# Reading a nanobody interface on an AraC/XylS-type domain

A tyrosine on one of the target's helices lies where two loops of the starting nanobody meet, touched by a phenylalanine from CDR1 and a leucine from CDR3. The target is an HTH araC/xylS-type domain-containing protein from unclassified Acidobacteriota.

Target sequence: MELLAMDQRIEKITLMIEENLHRELSLAWLAQAVNLSPSRMRHMFKTEVGITPTQYMQRLRMQRAKELLESTFLQVKEVRCRVGVNDDSHFVQEFKRAYGQTPLRYRTCYLEFMSEHEEFESDSHFRI

Starting nanobody: QVQLQESGGGLVQPGGSLRLSCAASGSTFRIFLMGWYRQVPGKERELVATIFEPGFINFADSARGRFTISRGNAKNTVYLQMNNLKPEDTAVYYCWSLGTRSKPYFTWGQGTQVTVSS

All structures and binding changes here are computed, not measured at the bench. Numbering runs sequentially along each chain, following no antibody scheme. Residues belong to the binder unless marked as the target's.

## The aromatic contacts

Binder F32 rests against target Y56, R59, L60 and Q63, binder F56 against target R59, and binder L98 against target Y56. Would F32→Y/F56→Q/L98→F likely compromise the binder's hold?

Yes, the predicted hold weakens severely. No reliable pose emerges, so contacts cannot show which mutation is responsible.

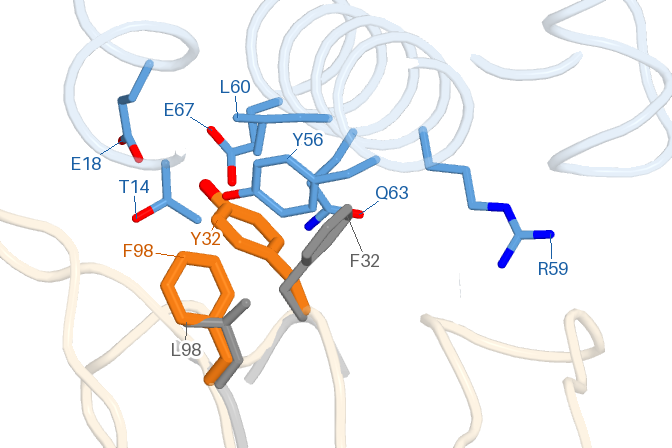
F32→Y and L98→F near target Y56, R59, L60 and Q63, with old side chains gray, new ones orange and target residues blue. Only one of the repeated predictions is pictured each time, with dashes for its possible hydrogen bonds; only those that persist from model to model count as bonds in the text.

Binder F52 lies against target I51. Does F52→Y/L98→F gain or lose affinity compared with the running best, still the starting design?

It loses a great deal of predicted affinity and cannot be placed with confidence. L98→F, common to both mutants so far, is a suspect, though neither isolates it.

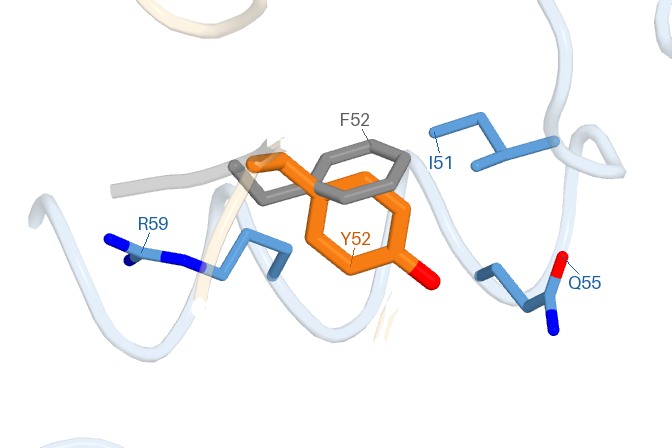
F52→Y beside target I51, Q55 and R59.

Binder F106 touches target M6 and E11. Does F32→L/F106→K, which replaces both this ring and the one on target Y56, improve complementarity?

No, modelled binding is far worse, again without a dependable pose. Removing two rings may cost too much nonpolar packing.

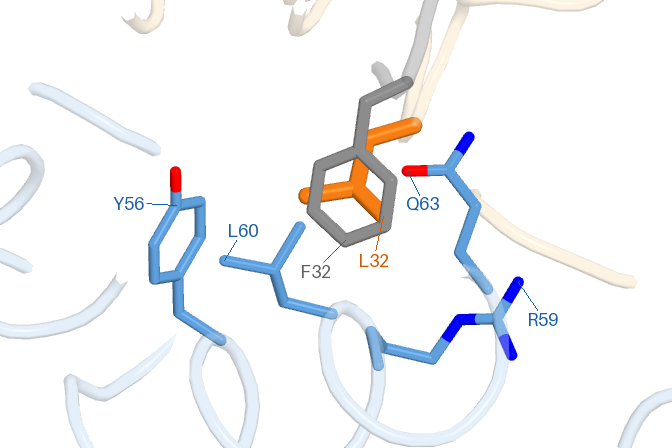
F32→L among target Y56, R59, L60 and Q63.

## The CDR2 and CDR3 loops

Binder P54 sits on target A98 and Y99, while binder K103 only grazes target L15 and E18. Is P54→D/K103→P beneficial, detrimental or neutral?

It is predicted to be strongly beneficial and becomes the running best. D54 forms salt bridges with target R59 and R97, and binder E53 gains a hydrogen bond to target Y99, although binder R30 loses its bridge to target E67. P103 remains peripheral, so pairing an acid with the arginines is the likelier cause, but proline could also stiffen CDR3.

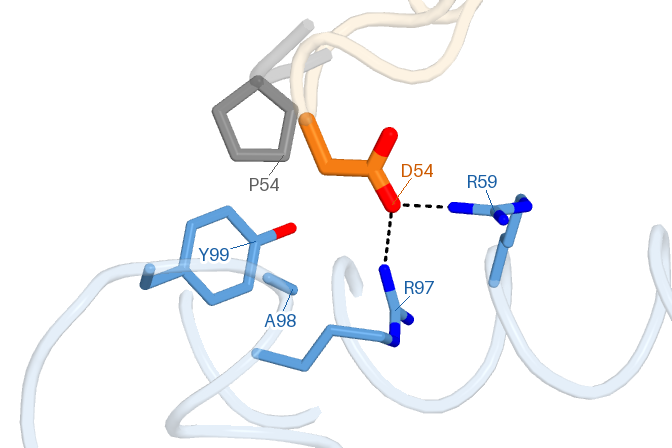
P54→D beside target R59, R97, A98 and Y99.

Binder R101 has no lasting contact, and P104 leans on target T14, L15 and E18. What affinity change is expected from R101→G/P104→E?

None to speak of is predicted, and the running best stays. E104 leaves the surface while the G101 backbone hydrogen-bonds to target E18, so losses and gains may cancel.

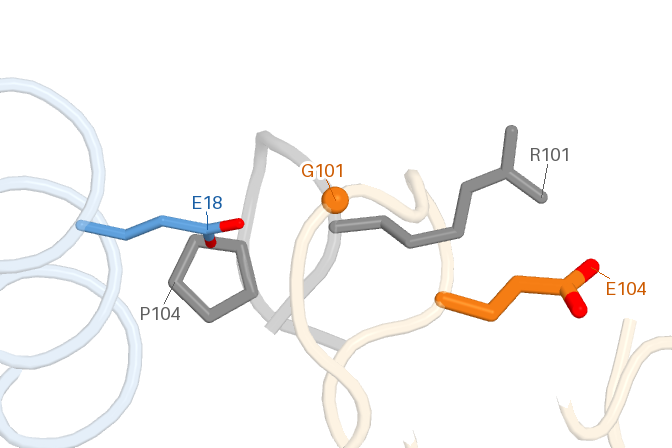
P104→E and R101→G near target E18, with the old binder laid onto the new pose.

Binder F52 covers target I51, binder W96 covers target M6 and V49, and binder L98 meets target Y56. Does F52→L/W96→T/L98→P make the binder stickier?

No, it is predicted to be far less sticky. The pose shifts: L52 moves to target Y56, binder P98 moves to target E11, and binder T96 finds no steady partner. Framework Y37 and R45 lose hydrogen bonds to the target backbone. Removing tryptophan and adding proline plausibly disturbs the base of CDR3.

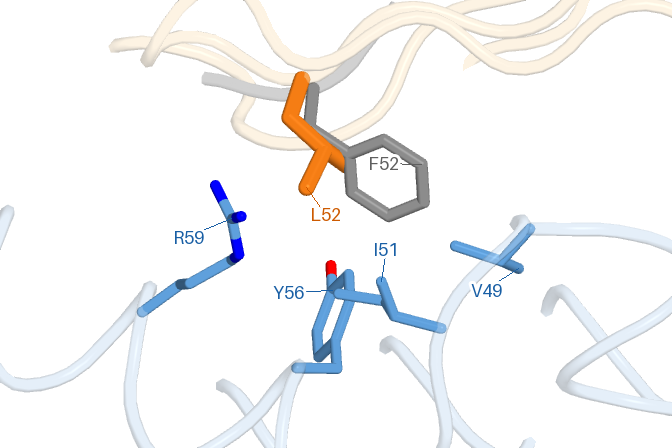
F52→L near target V49, I51, Y56 and R59, with the old binder laid onto the new pose.

Binder D54 pairs with the target's arginines, T100 contacts target L60, Q63 and R64, and binder R101 remains free. Would D54→G/T100→I/R101→G loosen the hold?

Yes, the computed hold loosens. I100 lies against target L60 and Q63, and binder G101 again bonds to target E18, but binder G54 merely brushes the surface. The missing salt bridges and threonine hydrogen bonds probably account for the loss.

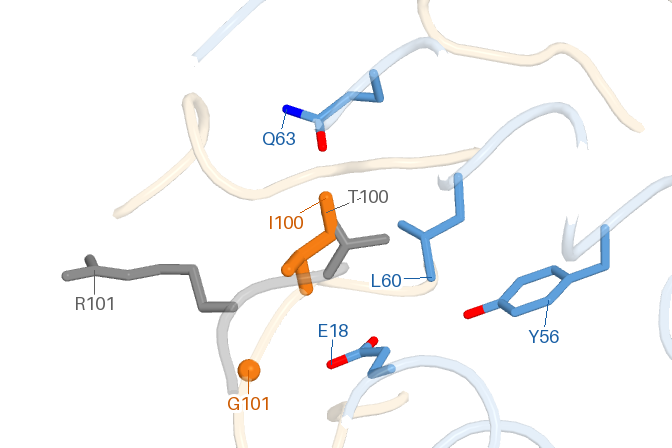
T100→I and R101→G with target E18, Y56, L60 and Q63.

Binder N58 hydrogen-bonds to the backbone of target G50, binder S102 skims target E18, and binder F106 spans target M6, I10 and E11. Does N58→G/S102→G/F106→L gain or lose affinity?

It loses predicted affinity. L106 reaches only target M6, and the glycines offer little contact. Smaller side chains may leave the interface underfilled.

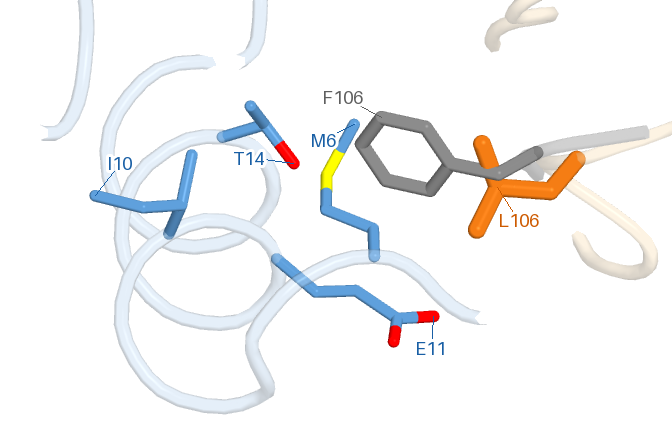
F106→L beside target M6, I10, E11 and T14.

## Around binder position 98

Binder F32 and L98 share target Y56, while binder N58 bonds to target G50. Does F32→M/N58→Y/L98→R improve complementarity?

Yes, modelled binding improves, and all three mutations join the running best. R98 forms salt bridges with target E11 and E18 and a hydrogen bond with target T14. Binder M32 keeps most of the ring's contacts, and Y58 lies on target G50. Reaching the acidic patch looks important, though the mutations are not tested separately.

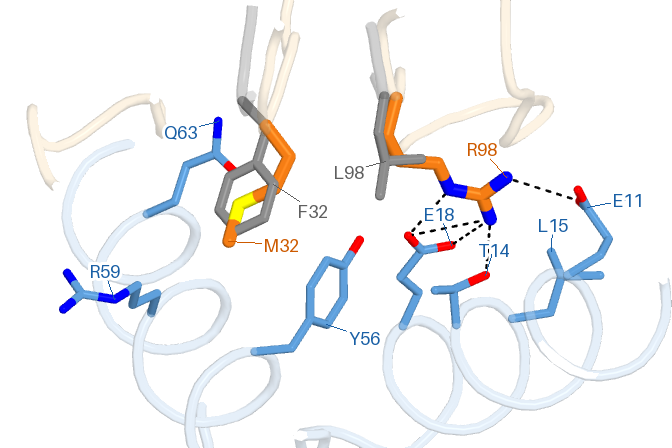
F32→M and L98→R with target E11, T14, E18, Y56 and R59.

Binder E53 touches target Q63, bridges to target K66 and hydrogen-bonds to target Y99, while binder R98 engages the acidic patch. Is E53→L/R98→Y helpful, harmful or neutral?

It is very harmful to predicted binding. Y98 hydrogen-bonds to target T14 and E18, and binder L53 retains only target Q63. Neither can form a salt bridge, suggesting that packing and hydrogen bonds do not replace charge pairing here.

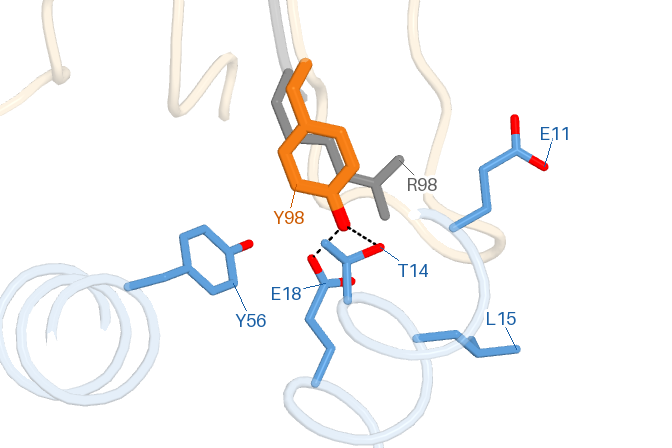
R98→Y among target E11, T14, E18 and Y56.

Binder T100 now rests on target L60, and binder R98 pairs with target E11 and E18. What affinity change should R98→F/T100→K bring?

A decrease is predicted. F98 lies across target T14, L15 and E18. Binder K100 takes over the bridge to target E18 but approaches the like charge of target R64, and binder M32 leaves target Y56 and R59. Relocating the positive charge seems to compensate only partly.

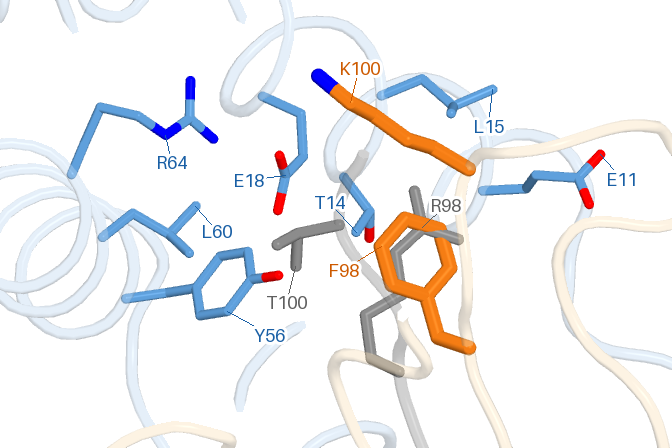
R98→F and T100→K with target T14, E18, L60 and R64.

Binder D54 and R98 both make salt bridges, and F56 rests on target I51 and R59. Does D54→E/F56→L/R98→K, which preserves both charges, make the binder stickier?

No, it is computed to be much less sticky. E54 keeps target R59 but misses target R97, binder K98 keeps target E18 but misses target E11, and binder L56 gives up target I51. Side-chain geometry apparently matters as well as charge.

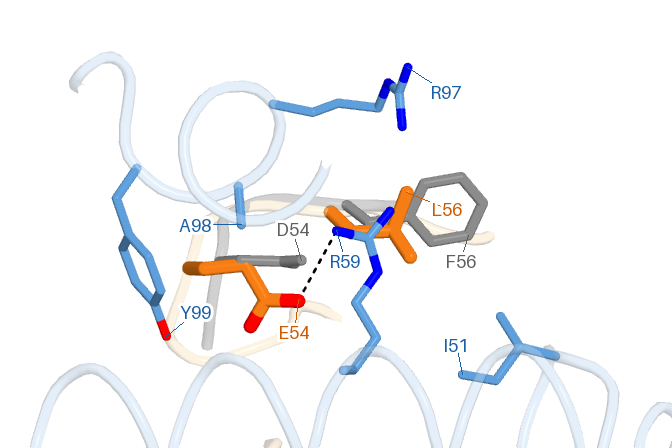
D54→E and F56→L near target I51, R59 and R97.

Binder Y58 covers target G50, and binder R98 reaches target E11, T14 and E18. Would Y58→I/R98→P compromise the hold?

Yes, the predicted loss is large, leaving no trustworthy pose to inspect. Proline cannot pair with glutamates and may distort the backbone, which would also fit its earlier appearance at this position.

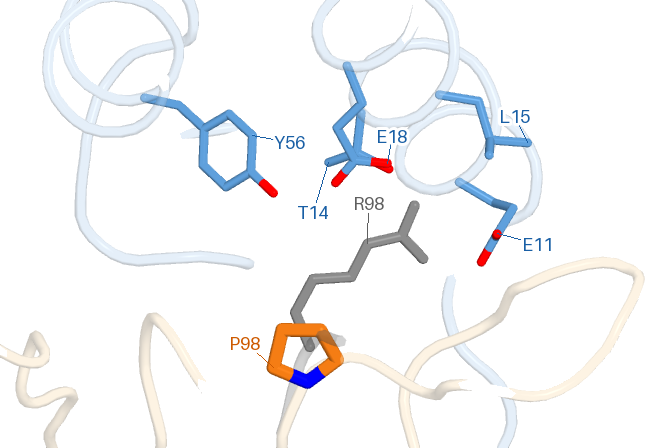
R98→P near target E11, T14 and E18, with the mutant laid onto the earlier design's pose.

## The surface from target V49 to Y56

Binder M32 touches target Y56, R59 and L60, while binder L33 hardly reaches target V49 and Y56. Does M32→F/L33→I gain or lose affinity?

It gains predicted affinity and becomes the running best. F32 recovers target Q63, binder I33 settles against target Y56, and binder R98 adds a hydrogen bond to that tyrosine. A closer fit around it is a plausible reason, with either mutation or both contributing.

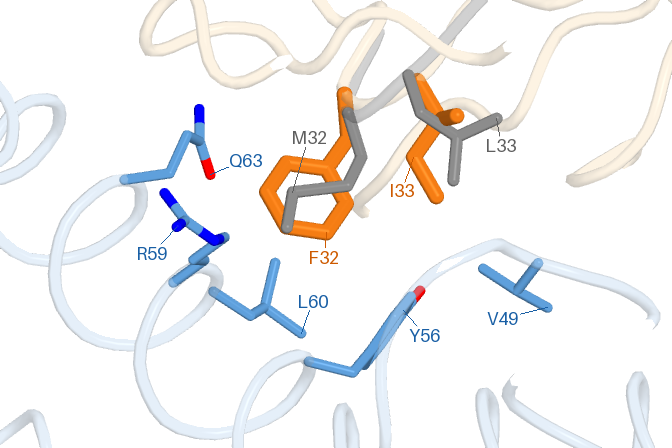
M32→F and L33→I around target Y56, with target V49, R59, L60 and Q63.

Binder T50 hydrogen-bonds to the backbone of target V49, binder D54 bridges target R59 and R97, and binder Y58 covers target G50. Does T50→A/D54→E/Y58→Q improve the fit?

No, modelled binding worsens sharply. Q58 still touches target G50, but binder A50 lacks the bonding hydroxyl, and E54 again misses target R97. The repeat suggests that aspartate's shorter reach suits this site, although other mutations accompany glutamate both times.

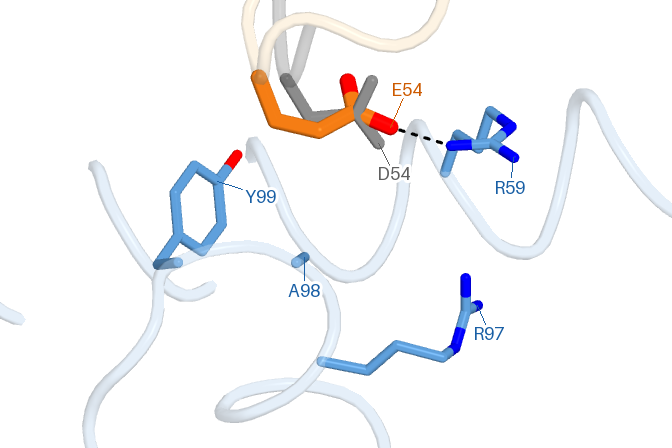
D54→E beside target R59, R97, A98 and Y99.

Binder I33 meets target Y56, binder F52 meets target I51 and R59, and binder Y105 meets target L15. Is I33→M/F52→L/Y105→F beneficial, detrimental or neutral?

It is predicted to be neutral and is not carried forward. L52 and F105 keep the same partners, while M33 adds target V49 and I51. These positions seem to accept other hydrophobic shapes, so the earlier loss involving F52→L more likely arises from its CDR3 companions.

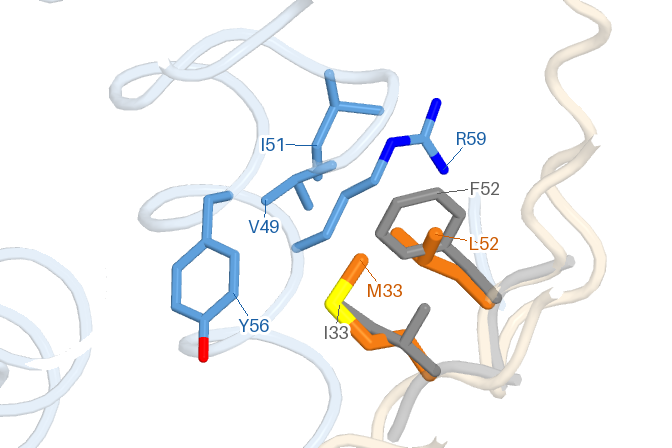
I33→M and F52→L with target V49, I51, Y56 and R59.

## The whole interface

The best design overall carries L33→I/P54→D/N58→Y/L98→R/K103→P, with F32 restored. It has a confidently modelled interface and is predicted to bind far better than the start.

Final nanobody: QVQLQESGGGLVQPGGSLRLSCAASGSTFRIFIMGWYRQVPGKERELVATIFEDGFIYFADSARGRFTISRGNAKNTVYLQMNNLKPEDTAVYYCWSRGTRSPPYFTWGQGTQVTVSS

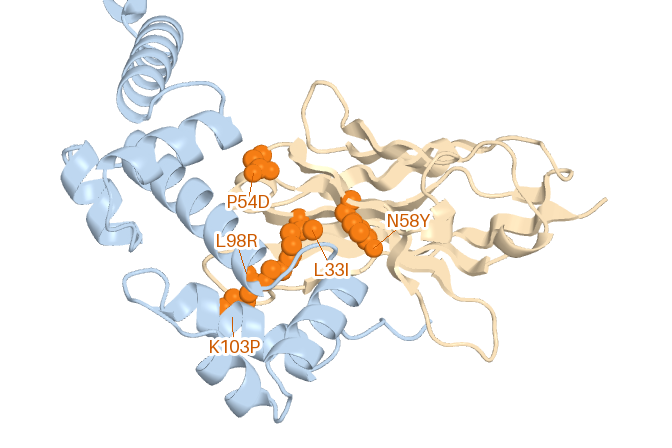
The final complex, with the target pale blue, the binder pale orange and side chains that differ from the start as orange spheres.

The predictions favor a hydrophobic centre flanked by matched charges. Binder F32 and I33 cover target Y56, while binder F52 and F56 cover target I51 and R59. On one side, binder D54 pairs with target R59 and R97, and binder E53 with target K66. On the other, binder R98 ties together target T14, E18 and Y56. Binder W96, F106 and W108 supply aromatic packing around target M6, and binder Y37, R45 and T50 hydrogen-bond to the target backbone.

The predictions tolerate the hydrophobic exchanges tried together at binder positions 33, 52 and 105. They disfavor mutants that lengthen or remove D54, replace R98 even with lysine, strip the polar groups from T50 or E53, or give up the rings at 56, 96 or 106. Because every mutant combines mutations, each of these preferences remains an inference.